# Minibinder substitutions against an aminoglycoside phosphotransferase domain-containing protein

Target sequence: MNLGEPIAIGNTAKIYLHDGKIIKIFNDHLPDTEAEYEANKQKLAHAYGLPVPSIYEVIKVNGKRAIVMEHIKGKTIGSLLVADMSKAEQYIGLSVNIQLKIHAVKAPGLELMSDKLHRQIASAHQLNDKQKNALLERLDLIKYDHYLCHGDYHVFNLILNEKQVSIIDWVDASSGDIRADVYRTYLLYAEFSADLADLYLRLYCDKSGIRQEEIFMWAPLIAGARLAEYVSSEKASRLLEIVNEYCPKN

Starting binder: MDLAEFYFETDNMELMFFMQRILNMLEDGSSPDDILELAEELRRRFGDDSNRKIIKEFFKFVRRELK

The predicted pose of the binder on its target:
């Protein structure tokens, strides 16, 4: 199959437009199950009634696993925000409204957030065993209802088409505590701008009625889990500060 | 391919905002010298971490669009 040049490039895949459809081709270093893993999460999100690109099939293209899915035309809300930061409250408010709709969905059959966070924290090489054990014990004690969490929610995963916003990149989705999902988004924005992160958190908490303290209870767990991702040394130092405040190395 | 739809994905939010700023400048026809200067700043700030491959592909794309 001749796909031409990719229209998007990421750390895990390249994305092509072919015959009016998106073909996402996964990199060779990923497990052979990665395409089905992501596709199943996106199918569930679509089945719950959310504005999510339809998955058509999972196939092999040139010996690599690939997802064939609906092409959503439009600009990300992130690109619109970058073009006019004075509209931040409008764009972040729109994104919060969409996240609230996600968080209202119960997600039976989706991977449990607790299993995902256990795996991430256990593999975070920058944490010692004392810190890993403390985080995992805290995770086991938290009780929460299980709702749909996107896991990588931010303005660049929202595509504005003239009439609606579509939500993409569901590979990190889980069934779990919406407060953890909110802290993850807050943490990602804070890596760029404290003002943007604070705006997001204020708008979410105002609209949901959840107190900011409830969100920050998740800080050491989500920071610890993010250390299992390939982050820069500067960002790793900031994440370690959050974990060390909860559980010092010594 | 519509330049407005082209996208580079990473989980580094600061890098994504920076790349998007350059993409927006390409779309609105900003000076090639200004765009290249900002692209070099991106390489200096982020080029020594896990996003090196994405940054290499991004810089290649920027040069291609400026020709």

All structures and binding effects described here are computed predictions, and however plausible, none has been measured.

## The strand and first helix

The first variant combines A4→D, E9→L and Q20→G, and is predicted to weaken binding sharply relative to the starting design, which serves as the reference. Binder D4 adds a salt bridge to target K75. In the strand, L9 keeps its backbone hydrogen bond to target I9, packs against I15 and removes a negative charge near D169. In the first helix, however, G20 gives up the glutamine's packing against target S79, V82 and F156, only grazing V82. Glycine also destabilizes helices, making it the likeliest cause, though the substitutions are not tested separately.

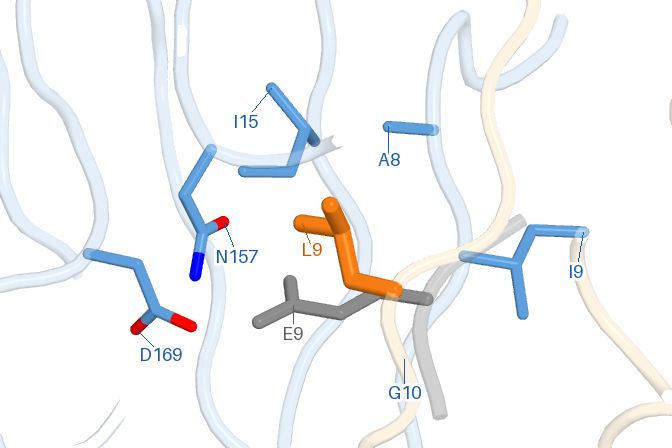
Binder E9→L beside target I9, I15 and D169, with the old side chain gray, the new one orange and target residues blue. These views use one predicted model apiece and draw its polar contacts as dashes; a bond that most other predictions lack is treated as absent in the text.

Together, Y7→L, F17→Y and N24→F are predicted to weaken binding greatly. Binder L7 preserves the strand's backbone pairing with target I7 and I9 but no longer touches A8. F24 trades a hydrogen bond to the target's S79 backbone for packing on V82 and A83, and the binder's polar links to H71 and K75 disappear. Binder F17 lies among target L81, V82, F156, F192 and L196, whereas Y17 reaches only V82 and F192. A hydroxyl may fit poorly in this hydrophobic patch, but its share of the loss is unknown.

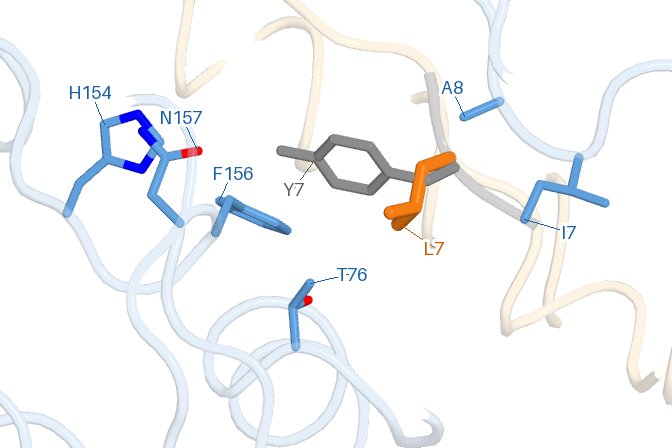
Binder Y7→L with target I7, A8, T76 and F156.

On its own, N12→F is predicted to weaken binding severely. Binder N12, in the loop leading into the first helix, only brushes target K235, and the variant yields no reliable bound arrangement from which to read new contacts. Asparagine often caps the start of a helix, so the loss may reflect a structural role that a bulky ring cannot fill.

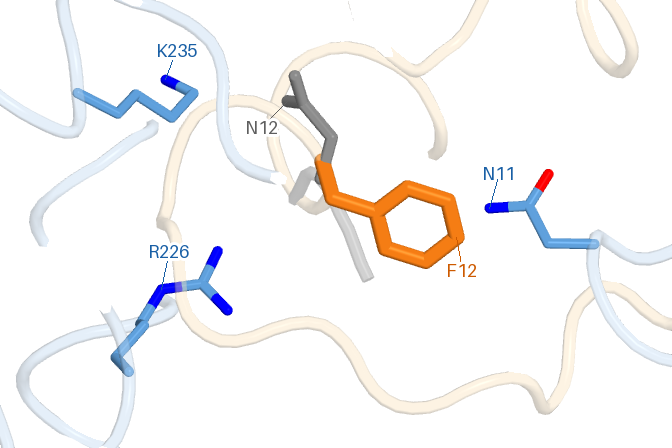
Binder N12→F, overlaid on the earlier design's pose, near target N11, R226 and K235.

## The third helix and the target's Y230 loop

S50→K is predicted to weaken binding. Like the serine, this lysine in the binder's third helix rests against target Y230, and it adds hydrogen bonds to the backbone of E229 and Y230. Elsewhere, binder Y7 loses its backbone pairing with target I7 and I9, and A4 leaves K75. The local gain may shift the binder at the expense of its strand.

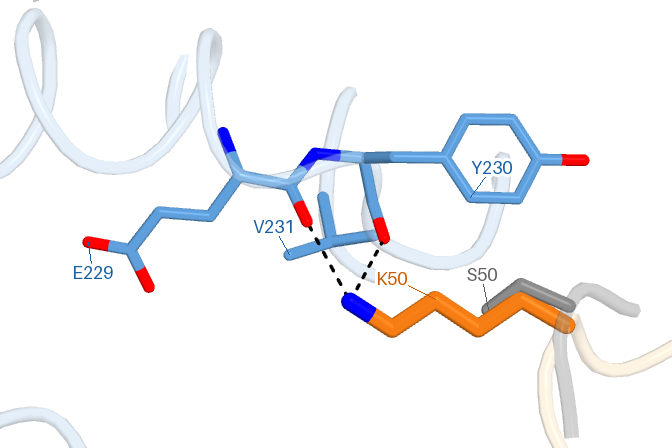
Binder S50→K beside target E229, Y230 and V231.

With S50→M, predicted binding is essentially unchanged. Methionine packs against target Y230 as serine does, and the strand pairing survives. Length alone therefore seems not to be the lysine's problem, although the extra hydrophobic surface brings no evident benefit.

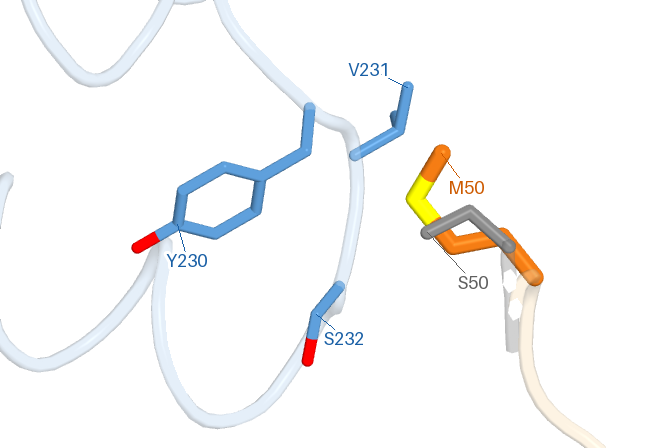
Binder S50→M beside target Y230, V231 and S232.

A variant carrying E14→Q, N24→Y and S50→Y is predicted to weaken binding. Binder Q14 stays on target F192 and gains packing and a hydrogen bond to the backbone at E191. Y50 stays on target Y230 and hydrogen-bonds to N11, while binder E5 picks up the G74 backbone. Y24 touches target A83 but forfeits the hydrogen bond to S79. That bond is also missing with F24, suggesting that asparagine suits this site better than a ring, though neither substitution is isolated.

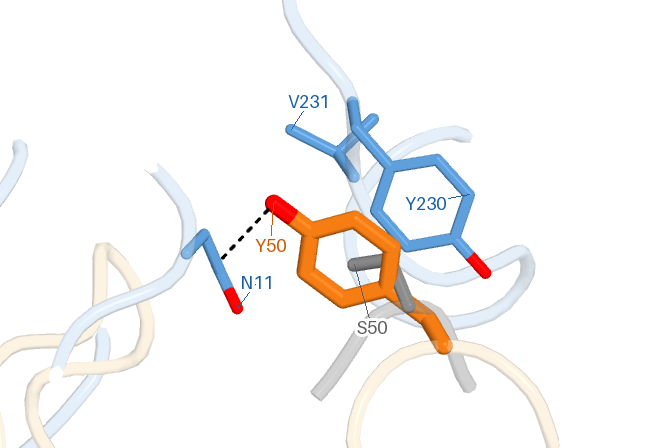
Binder S50→Y with target N11, Y230 and V231.

## Polar contacts around the interface

E27→Y leaves predicted binding about where it was. The salt bridge from the binder's first helix to target K75 disappears, and the tyrosine finds no lasting partner. Binder Y7 also loses its backbone bond to target I7, and I54 its contact with N11. The salt bridge appears dispensable, as charge pairs exposed to water often are.

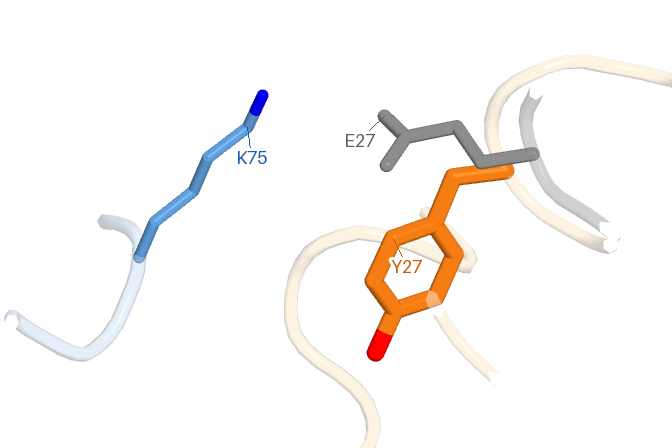
Binder E27→Y near target K75.

Nor does R64→Q appreciably change predicted binding. This arginine near the end of the binder's third helix only skims target E5, and glutamine makes no stable contact. Binder I54 again leaves target N11, apparently at little cost.

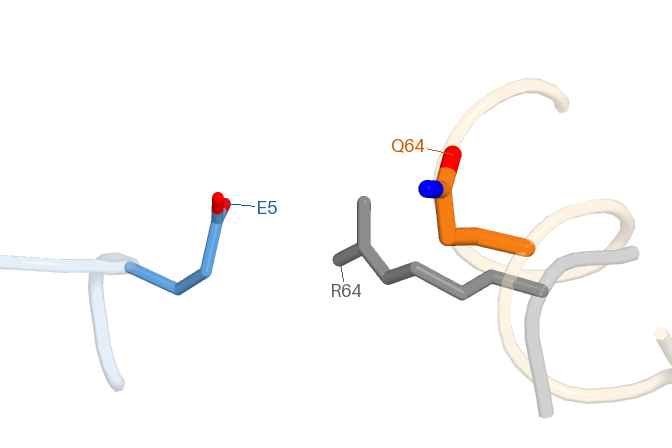
Binder R64→Q near target E5.

The combination of D11→P, Q20→R and E57→S is predicted to weaken binding, so the starting design remains the reference. Binder P11 keeps a backbone hydrogen bond to target R226 but loses the salt bridge, along with the repulsion from E229. R20 hydrogen-bonds to target S79 but leaves F156, and the short S57 scarcely reaches I9. Binder M1, E5 and N24 also lose their contacts with target I7, H71 and S79, respectively. The cost may be spread over several sites.

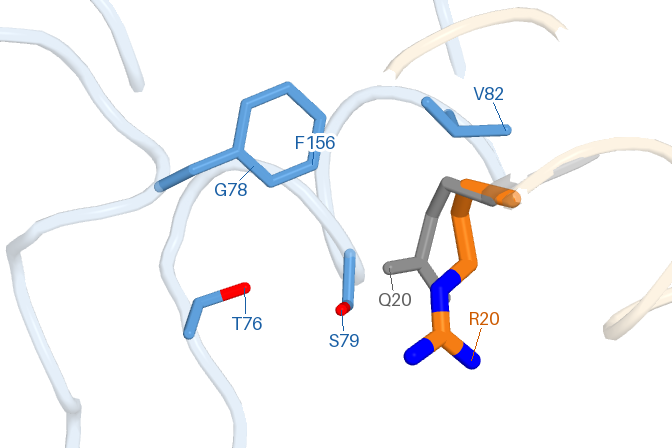
Binder Q20→R with target S79, V82 and F156.

## The strand and its flanking loops

Y7→R is predicted to strengthen binding, and this variant becomes the reference. Arginine retains the backbone pairing with target I7 and I9 and, unlike leucine, the packing on A8, but lets go of T76. Binder F6 gains target I9, while M1 loses I7 and I54 loses N11. No new salt bridge appears, and these exchanges do not clearly explain the gain.

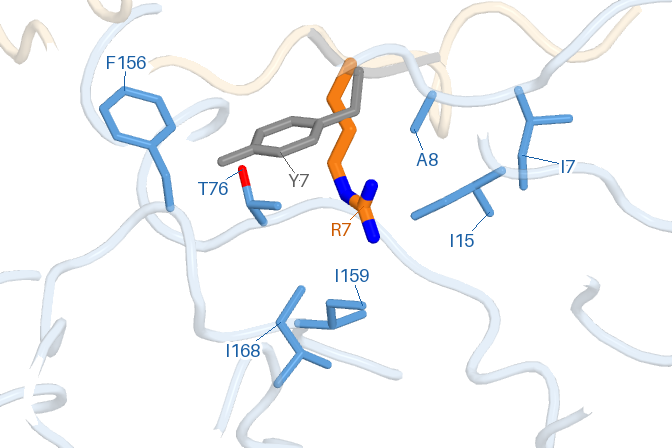
Binder Y7→R among target I7, A8, I15 and T76.

Adding A4→G, F6→M and D49→P is predicted to strengthen binding further, and all are carried into the new reference. Binder M6 keeps the phenylalanine's packing on target I7 and I9 but not P6. G4 only grazes target G74 and K75, and P49 is equally marginal at Y230. The gains lie nearby: binder R7 reaches target T76, and D48 hydrogen-bonds to the backbone and side chain of S233. Proline at the start of the third helix may hold D48 in place, but no substitution can be credited individually.

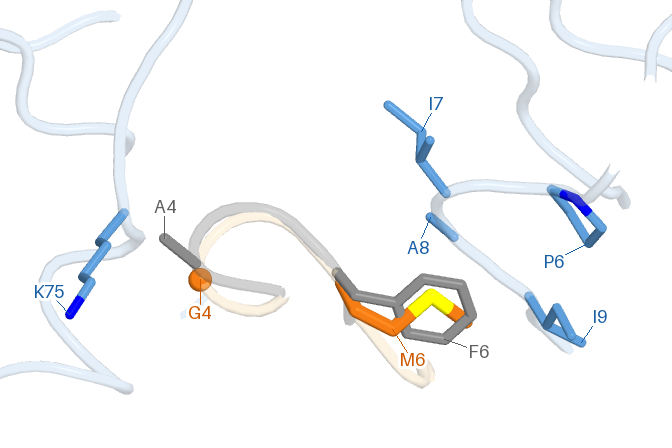
Binder F6→M and A4→G with target P6, I7, I9 and K75.

Against this reference, D11→Y makes little difference to predicted binding. The tyrosine keeps the backbone hydrogen bond to target R226, packs on D152, hydrogen-bonds to D172 and removes the like charge near E229. Pulling water away from the target's acidic groups may offset these gains.

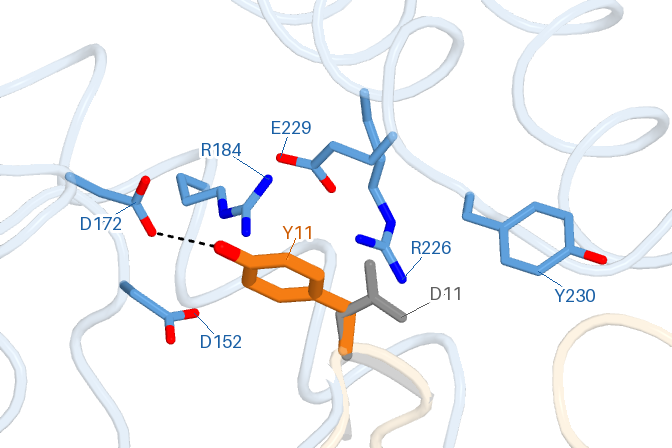
Binder D11→Y with target D152, D172, R226 and E229.

D11→E is likewise predicted to be about neutral. Both the backbone bond to target R226 and the repulsion from E229 persist. Binder G4 and E5 gain contacts with target K75 and H71, while R7 loses T76. Position 11 seems to contribute mainly through its backbone.

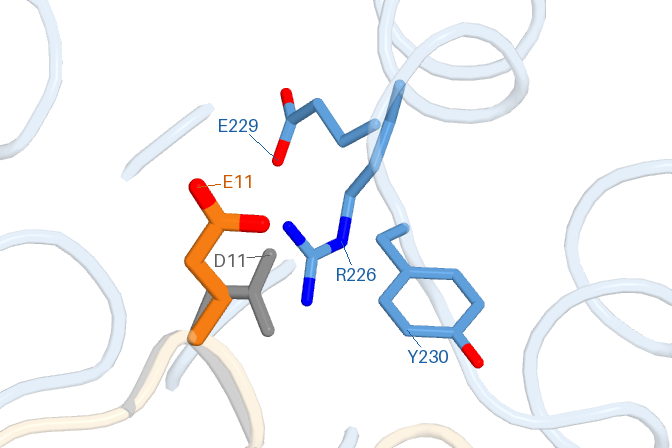
Binder D11→E beside target R226, E229 and Y230.

Introducing G4→S, F8→L and R21→L is predicted to weaken binding. Binder S4 packs on target K75, while L8 and L21 keep their predecessors' partners, I9 and V82. Binder M6 gains target A8, and R7 gains I159 and a hydrogen bond to the G74 backbone. The contacts do not account for the decline, though leucine may support the strand less well than phenylalanine.

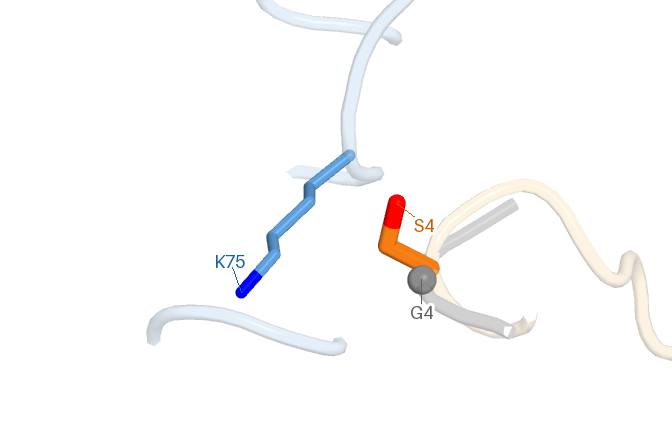
Binder G4→S beside target K75.

M6→L, F8→P and E14→Q together are predicted to weaken binding substantially. Binder L6 barely reaches the target strand, P8 has no stable contact, and R7 loses A8 and its backbone pairing with I7 and I9. Q14 gains target E191 and escapes repulsion from E234, but gives up a salt bridge to K235. New contacts from binder D2 to target K75 and T76 do not compensate. Proline restricts the backbone and lacks an amide hydrogen, so it plausibly disrupts the strand.

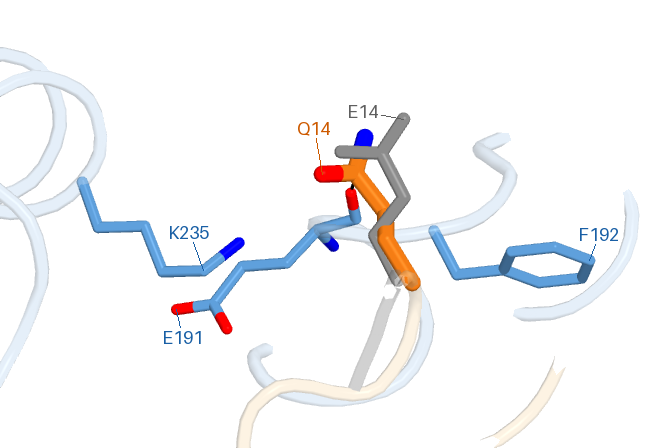
Binder E14→Q with target E191, F192 and K235.

## What the target favors

The best design carries A4→G, F6→M, Y7→R and D49→P. It has a confidently modelled interface and is predicted to bind much more strongly than the starting design.

Final binder: MDLGEMRFETDNMELMFFMQRILNMLEDGSSPDDILELAEELRRRFGDPSNRKIIKEFFKFVRRELK

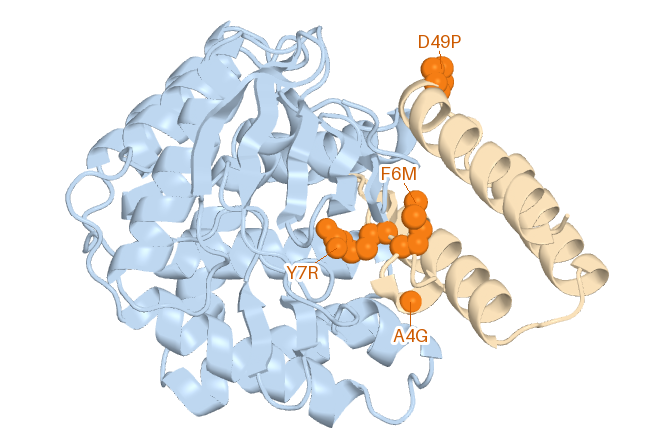
The final complex, with the target pale blue, the binder pale orange and side chains that differ from the start as orange spheres.

The predictions favor a binder strand paired with target I7 and I9 through positions 7 and 9, with arginine at 7 and hydrophobic side chains at 6 and 8. Along the first helix, the models place nonpolar M13, M16 and F17 on the target patch around F156 and F192, though only position 17 is varied. Polar Q20 and N24 suit its edge near target S79. At the other side, the favored design has D48 bonding to target S233, followed by proline and by serine at 50, where methionine also fits.

Binder positions 11, 27 and 64 tolerate the single substitutions tried. The predictions argue against phenylalanine at 12 and lysine at 50. Less directly, because these occur only in combinations, they disfavor proline at 8, tyrosine at 17, glycine at 20 and aromatic rings at 24. Added contacts alone do not ensure stronger predicted binding, especially when strand pairing or hydrophobic packing is lost.